# Side-chain changes in a nanobody against a cupin protein

The target was a bacterial Cupin 2 domain-containing protein: MPDNGNLLDRLPPPGGDESFDTLFERAGTRIERIVSHGHASPPGFWYDQEQAEWVIVVQGEAVLAFADGERREMRAGDWVTIAPHRRHRVESTGPATVWLAVHVDS

The starting nanobody, numbered sequentially along its chain, was: EVQLVESGGGLVQPGGSLTLSCAASGFTFPPKLMAWYRQAPGKKRELVAGVLVTGTKMYMDSVKGRFTISRDNAKNSVYLQMNSLRAEDTAVYYCAANRTYSFDPDYWGQGTLVTVSS

Computed backbone of the complex, before any changes:
């Protein structure tokens, strides 16, 4: 893995799948860039993950939905911590939406 | 050539458990997504659970807390532990894989039948 970079460089173009790039990984911690272009989670499906997640929208916009009914409209600079096993989904994303996600063991 | 081979289906009583297994061959690198789908008689095929190569898991709402998906990246295998089975879980279960993170899989197994009956 490279030891430096810019999150806004070399963004995948629209028209494909979301991209996930690991930027840093050591035992118990993983940092990744996610690029979305209008992508959303499949209807009726919820992520349920063992690691805690801290995620920020670096560019663009998104809506996260949680199974307990909370919705978070996020724009550039907005972040959220997602507890382990807290079910969530991506309801919507705007064009060229760049996320930085940090996953840590509990 | 890519092949996905399911095993572990069968007849089980309500409240029982089964473990489904799927072995994938023909992948140079572990698939980005491995998943289980199911199709009950007269219904459309539906995604049951998925697991990314990174270990992130995803479940349909009706199986949460009863089903657990896992994968072994070294063996390109995916497993579905099904506990507390109900009659509505009766279906043909299909293993699926994708080289991308898309939930539109490129590769499918032939399916294994699970019947939950008294």
């Amino acid at each position: 893995m490279p030891d430096n970079g810019n999150l806004l460089d070399r963004l995948p173009p629209p028209g494909g799948d979301e991209s996930f790039d690991t930027l840093f990984e050591r035992a118990g911690t993983r940092i990744e860039r996610i690029v979305s272009h209008g992508h959303a989670s499949p209807p009726g499906f919820w992520y349920d993950q063992e690691q805690a997640e801290w995620v920020i929208v670096v560019q663009g916009e998104a809506v996260l939905a949680f199974a307990d009914g909370e919705r978070r409209e996020m724009r550039a600079g907005d972040w959220v911590t997602i507890a382990p096993h807290r079910r969530h989904r991506v309801e919507s994303t705007g064009p060229a939406t760049v996320w930085l996600a940090v996953h840590v063991d509990s | 050539e890519v092949q996905l081979v399911e095993s572990g289906g069968g007849l089980v009583q309500p409240g029982g458990s089964l473990t489904l297994s799927c072995a994938a061959s023909g992948f140079t690198f572990p698939p980005k997504l491995m998943a289980w789908y199911r199709q009950a008689p007269g219904k459309k095929r539906e995604l049951v659970a998925g697991v990314l190569v990174t270990g992130t898991k995803m479940y349909m709402d009706s199986v949460k807390g009863r089903f657990t998906i896992s994968r072994d990246n070294a063996k390109n295998s995916v497993y579905l532990q099904m506990n507390s089975l109900r009659a509505e879980d009766t279906a043909v279960y299909y293993c699926a894989a994708n080289r991308t993170y898309s939930f539109d899989p490129d590769y499918w197994g032939q399916g294994t039948l699970v019947t939950v009956s008294s």

All complexes were modelled, and all binding outcomes were predicted from those models rather than measured.

Variant 1 had valine in place of Thr54, a CDR2 residue that lay against the target's Arg30. It underperformed the starting design in predicted binding and gave no reliable pose. Valine replaces threonine's hydroxyl with a methyl, probably a poorer neighbour for a charged arginine.

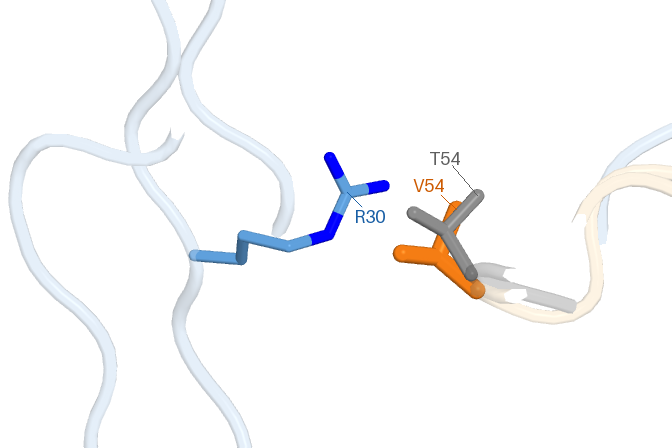
Valine (orange) in place of Thr54 (gray), with the target's Arg30 (blue). Only one of the repeated predictions is pictured each time, with dashes for its possible hydrogen bonds; the text follows the consensus of the predictions, so the two can differ.

Variant 2 put phenylalanine in place of Tyr59, which touched the target's Asp48 and shared a backbone hydrogen bond with its Trp46. Predicted binding stayed about level, and tyrosine was retained. The pose was uncertain, but the result suggested that the hydroxyl mattered little.

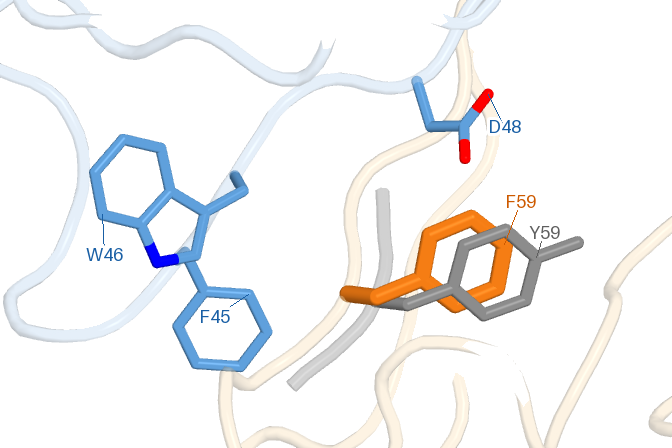
Phenylalanine in place of Tyr59, with the target's Phe45, Trp46 and Asp48.

Variant 3 carried valine in place of Phe103, a CDR3 residue resting on the target's Pro42. With valine introduced, predicted affinity fell. No dependable pose emerged; aromatic rings stack well on proline, and valine was perhaps too short to substitute.

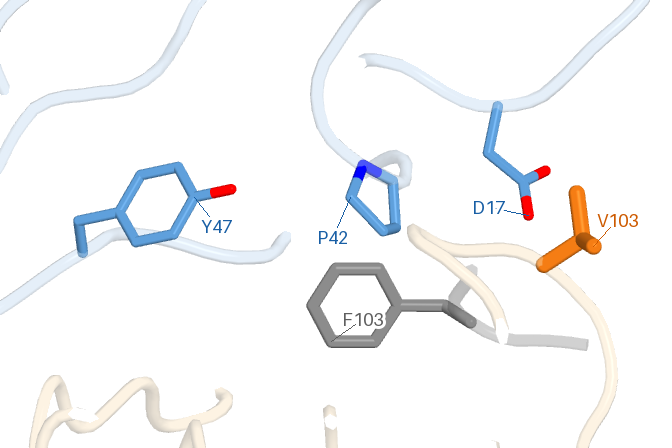
Valine in place of Phe103, laid onto the earlier pose, with the target's Asp17, Pro42 and Tyr47.

Variant 4 had arginine in place of Leu52, a CDR2 residue without consistent target contact. The prediction flagged an affinity gain, making this the best design so far. Arg52 reached the target's Phe20, although the binder's Thr56 lost contact with the target's Tyr47. The longer side chain probably helped by meeting an aromatic ring, a good partner for arginine.

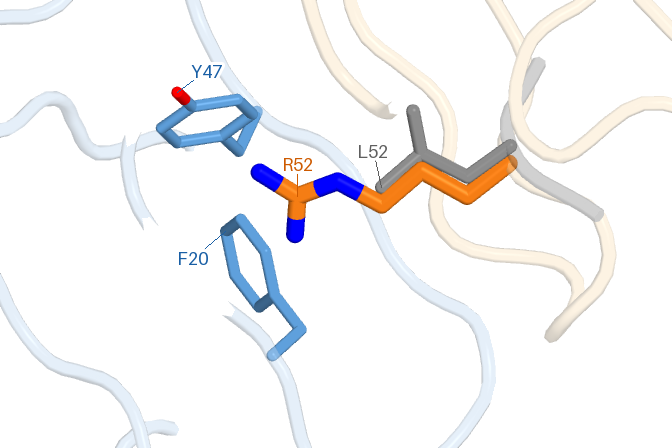
Arginine in place of Leu52, with the target's Phe20 and Tyr47.

Variant 5 combined histidine in place of Arg52 with phenylalanine in place of Tyr101; both old residues touched the target's Phe20. The computed verdict was improved binding, and both changes were carried forward. The new rings still met Phe20, while the binder's Thr56 regained the target's Tyr47 and hydrogen-bonded to its Arg30. Packing around Phe20 may have improved, but neither change could be credited alone.

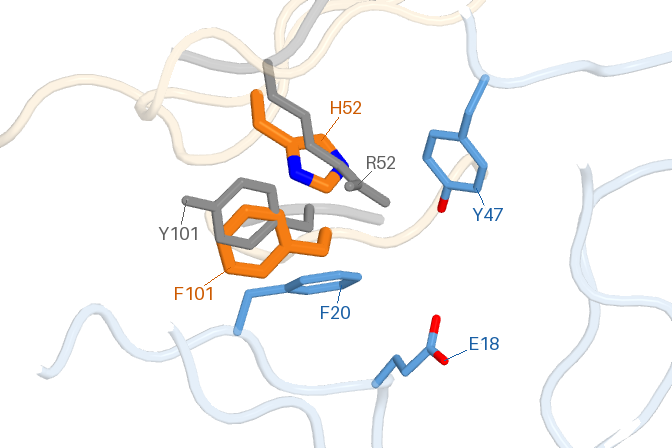
Histidine in place of Arg52 and phenylalanine in place of Tyr101, with the target's Glu18, Phe20 and Tyr47.

Variant 6 put glutamine in place of Thr56, which hydrogen-bonded to the target's Arg30 and touched its Tyr47 and Gln49. It roughly matched the best design so far in predicted binding and was not adopted. Gln56 kept those contacts and added a hydrogen bond to the target's Glu32, while the binder's His52 reached Tyr47. Ordering a longer, flexible side chain may have cost what the additions earned.

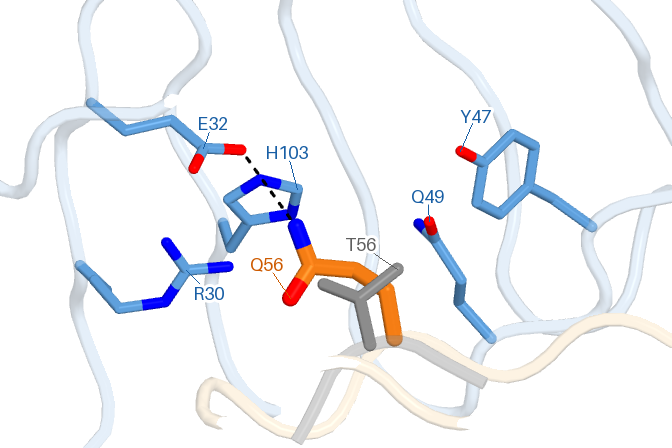
Glutamine in place of Thr56, with the target's Arg30, Glu32, Tyr47, Gln49 and His103.

Variant 7 had methionine in place of Phe103, the ring on the target's Pro42. Predicted binding went down sharply, and the model found no convincing pose. Together with the valine result, this suggested that the site needed a flat ring as well as hydrophobicity.

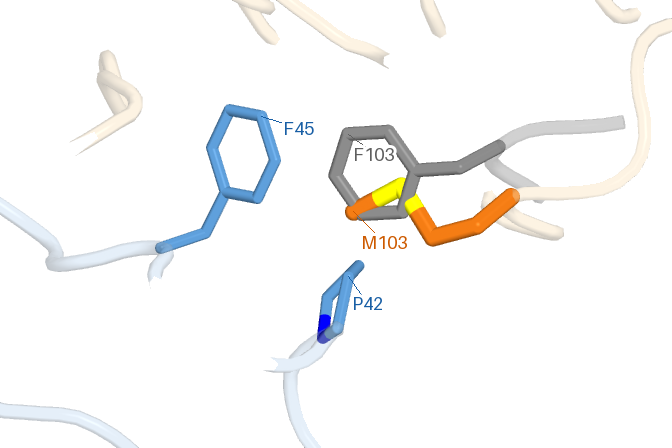
Methionine in place of Phe103, with the target's Pro42 and Phe45.

Variant 8 carried tyrosine in place of Thr56, the neighbour of the target's Arg30, Tyr47 and Gln49. With this change, modelled affinity held about steady, so threonine stayed. Tyr56 kept Tyr47 and Gln49, reached the target's Phe20 and Ile34, and hydrogen-bonded to its Glu32, Glu53 and His103, but no longer to Arg30. The binder's Thr54 traded packing against Arg30 for a backbone hydrogen bond, and its Lys57 gained one to Gln49. The cost of burying polar groups may have offset the larger footprint.

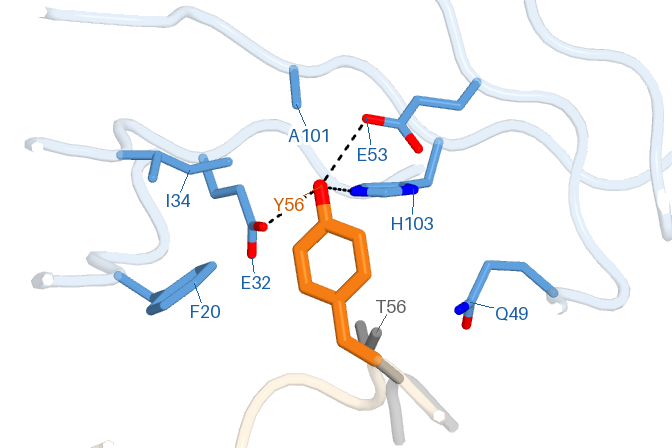
Tyrosine in place of Thr56, with the target's Phe20, Glu32, Ile34, Gln49, Glu53, Ala101 and His103.

Variant 9 put histidine in place of Phe101, which leaned on the target's Phe20. The calculation flagged a large affinity loss and left the pose unresolved. A smaller, more polar ring was presumably a poor match for that hydrophobic surface.

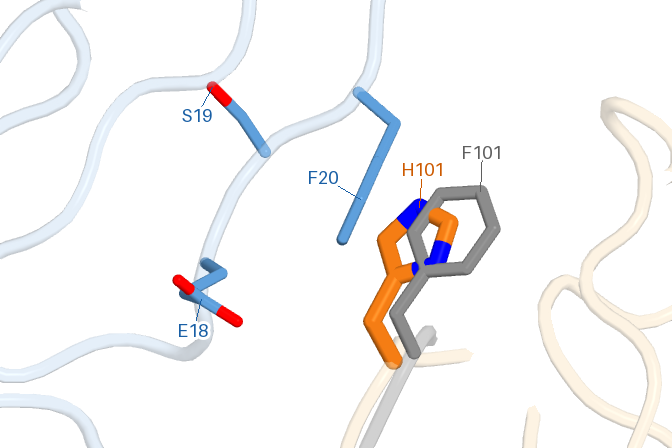
Histidine in place of Phe101, with the target's Glu18, Ser19 and Phe20.

Variant 10 had isoleucine in place of Thr56, which hydrogen-bonded to the target's Arg30 beside its Tyr47 and Gln49. The predicted verdict was greatly reduced binding. Ile56 touched Tyr47 and the target's His103 but lost Arg30 and Gln49. Since glutamine and tyrosine were tolerated, this position seemed to require a side chain able to hydrogen-bond.

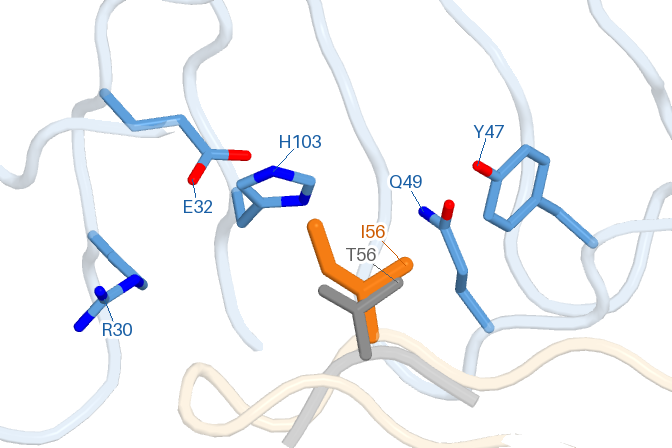
Isoleucine in place of Thr56, with the target's Arg30, Glu32, Tyr47, Gln49 and His103.

Variant 11 paired glycine in place of Tyr59 with asparagine in place of Phe101. The tyrosine had met the target's Trp46 and Asp48, and the phenylalanine its Phe20. In predicted binding, the pair fell far short of the best design so far, with no trustworthy pose. Glycine may have loosened the backbone pairing and asparagine removed a ring, but their effects could not be separated.

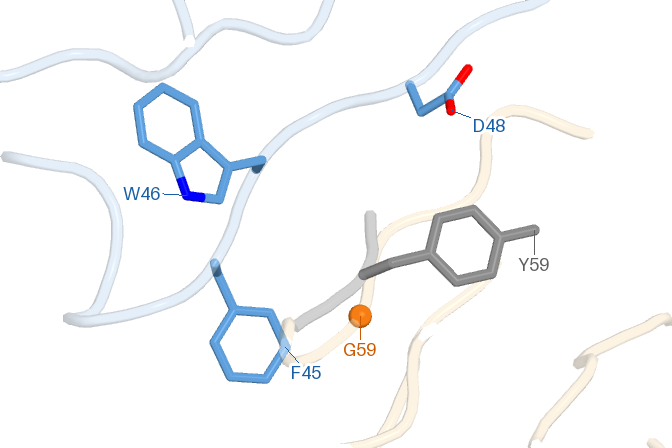
Glycine in place of Tyr59, with the target's Phe45, Trp46 and Asp48.

Variant 12 had only asparagine in place of Phe101, the partner of the target's Phe20. Expected binding went down steeply, and the pose was unclear. This change alone thus sufficed for a large loss, leaving glycine's effect unknown. Like histidine, asparagine was probably too small and polar here.

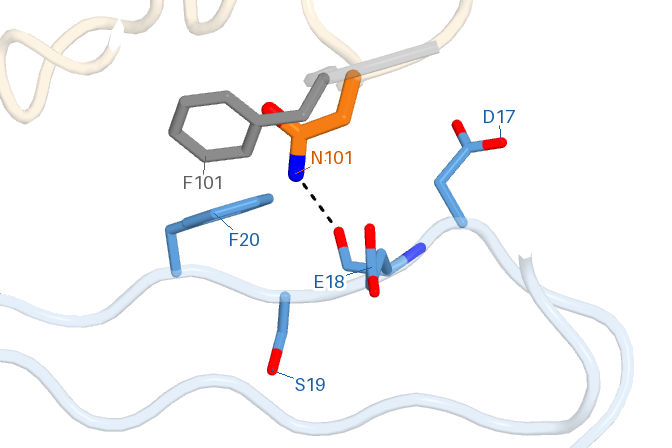
Asparagine in place of Phe101, with the target's Asp17, Glu18, Ser19 and Phe20.

Variant 13 put tyrosine in place of Phe103, which sat against the target's Pro42. With tyrosine introduced, predicted affinity rose, and this became the best design so far. Tyr103 kept Pro42 and also touched the target's Phe45. Unlike valine and methionine, it preserved the ring, and its extra reach probably helped.

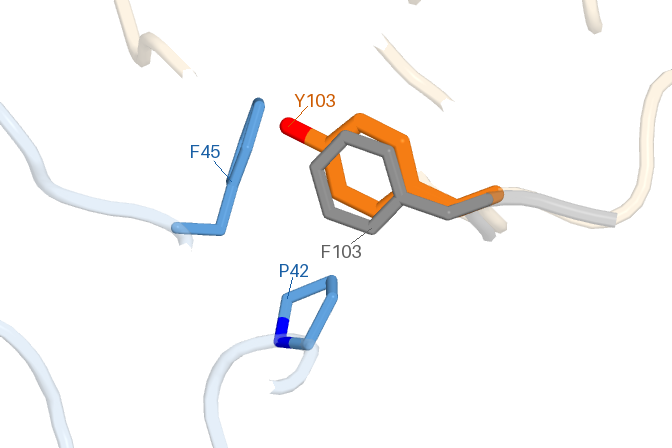
Tyrosine in place of Phe103, with the target's Pro42 and Phe45.

Variant 14 repeated valine in place of Thr54, which still contacted the target's Arg30 in the updated design. The prediction flagged a large loss of affinity and offered no settled pose. Again, a branched, wholly nonpolar side chain seemed ill suited beside the arginine.

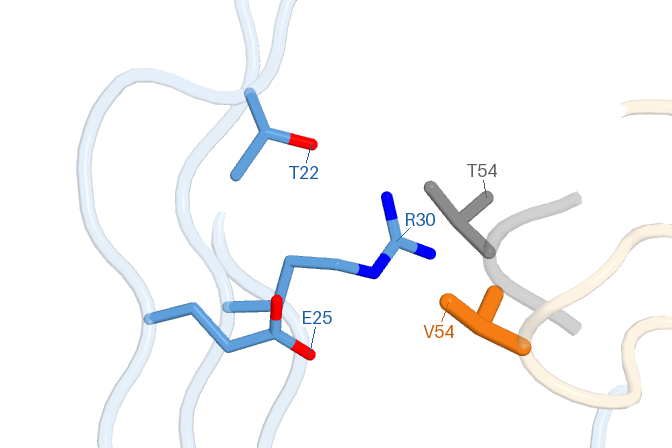
Valine in place of Thr54, with the target's Thr22, Glu25 and Arg30.

Variant 15 carried threonine in place of Met58, a CDR2 residue lying against the target's Phe45 and Tyr47. The computed verdict was much weaker binding, without a reliable pose. Short, branched threonine probably could not span the two rings as flexible methionine had.

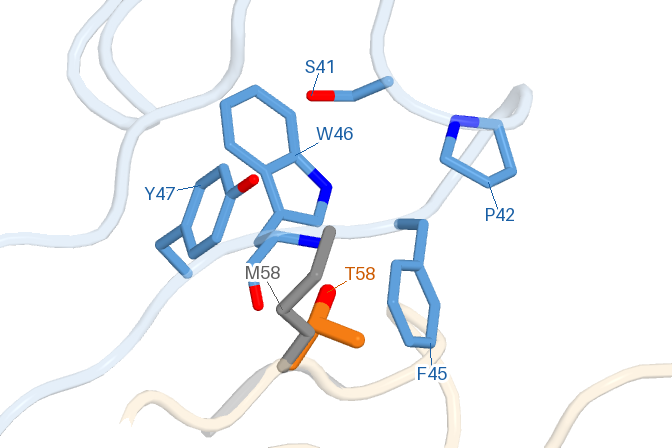
Threonine in place of Met58, laid onto the earlier pose, with the target's Ser41, Pro42, Phe45, Trp46 and Tyr47.

Variant 16 had tryptophan in place of Tyr59, which paired its backbone with the target's Trp46 and touched Asp48 nearby. It was predicted to underperform the best design so far by a wide margin, and its placement was uncertain. Phenylalanine had been tolerated, so the bulkier indole may have crowded the backbone pairing.

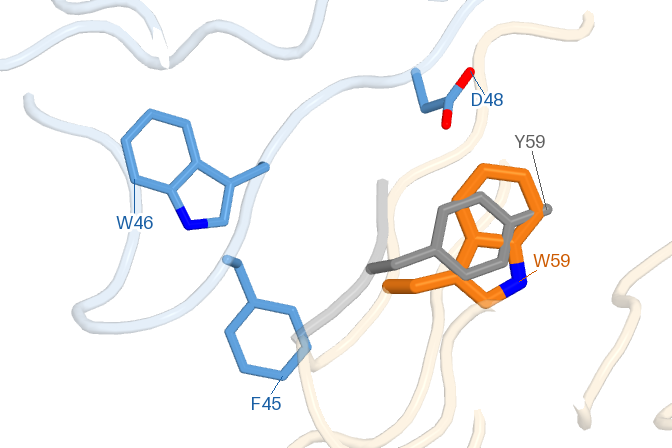
Tryptophan in place of Tyr59, with the target's Phe45, Trp46 and Asp48.

Variant 17 put glycine in place of Thr54, which rested against the target's Arg30. Predicted binding went up, and the change was kept. Gly54 hydrogen-bonded to Arg30 through its backbone. Removing the side chain probably let the arginine approach the main chain, whereas valine had presented nonpolar bulk.

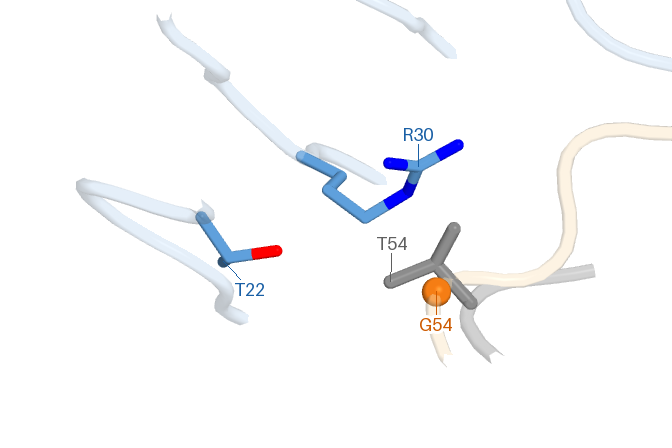
Glycine in place of Thr54, with the target's Thr22 and Arg30.

The best design overall carried His52, Gly54, Phe101 and Tyr103, had a confidently modelled interface, and was predicted to bind far better than the start: EVQLVESGGGLVQPGGSLTLSCAASGFTFPPKLMAWYRQAPGKKRELVAGVHVGGTKMYMDSVKGRFTISRDNAKNSVYLQMNSLRAEDTAVYYCAANRTFSYDPDYWGQGTLVTVSS

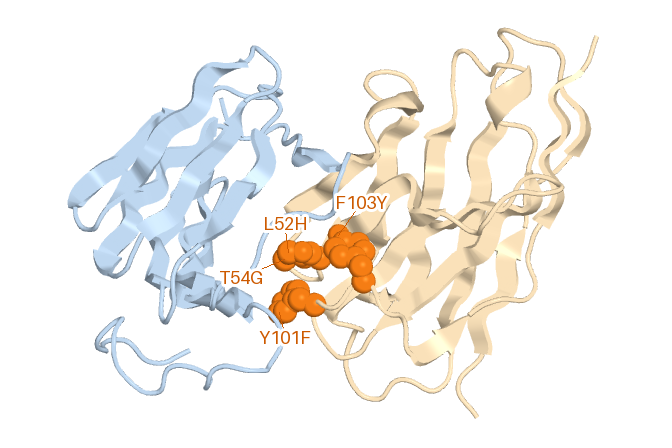
The final complex, with the target pale blue, the binder pale orange and side chains differing from the start as orange spheres.

The predictions favored a binder whose Lys57, Tyr59 and Asp61 paired their backbones with the target's Asp48, Trp46 and Gly44, with Asp61 also forming a salt bridge to the target's Arg87. The binder's hydrophobic Leu47, Met58 and Met60 covered the target's Phe45, while its His52 and Phe101 met the target's Phe20. Tyrosine was preferred at binder position 103, although its contacts did not persist in the final model, leaving the reason tentative.

Elsewhere on the binder, the models favored glycine at 54, a hydrogen-bonding side chain at 56, a long hydrophobic one at 58 and a single six-membered ring at 59. They argued against branched nonpolar residues at 54 and 56, threonine at 58, tryptophan at 59, smaller polar residues at 101 and loss of the ring at 103. Extra contacts alone, as at 56, did not ensure stronger predicted binding.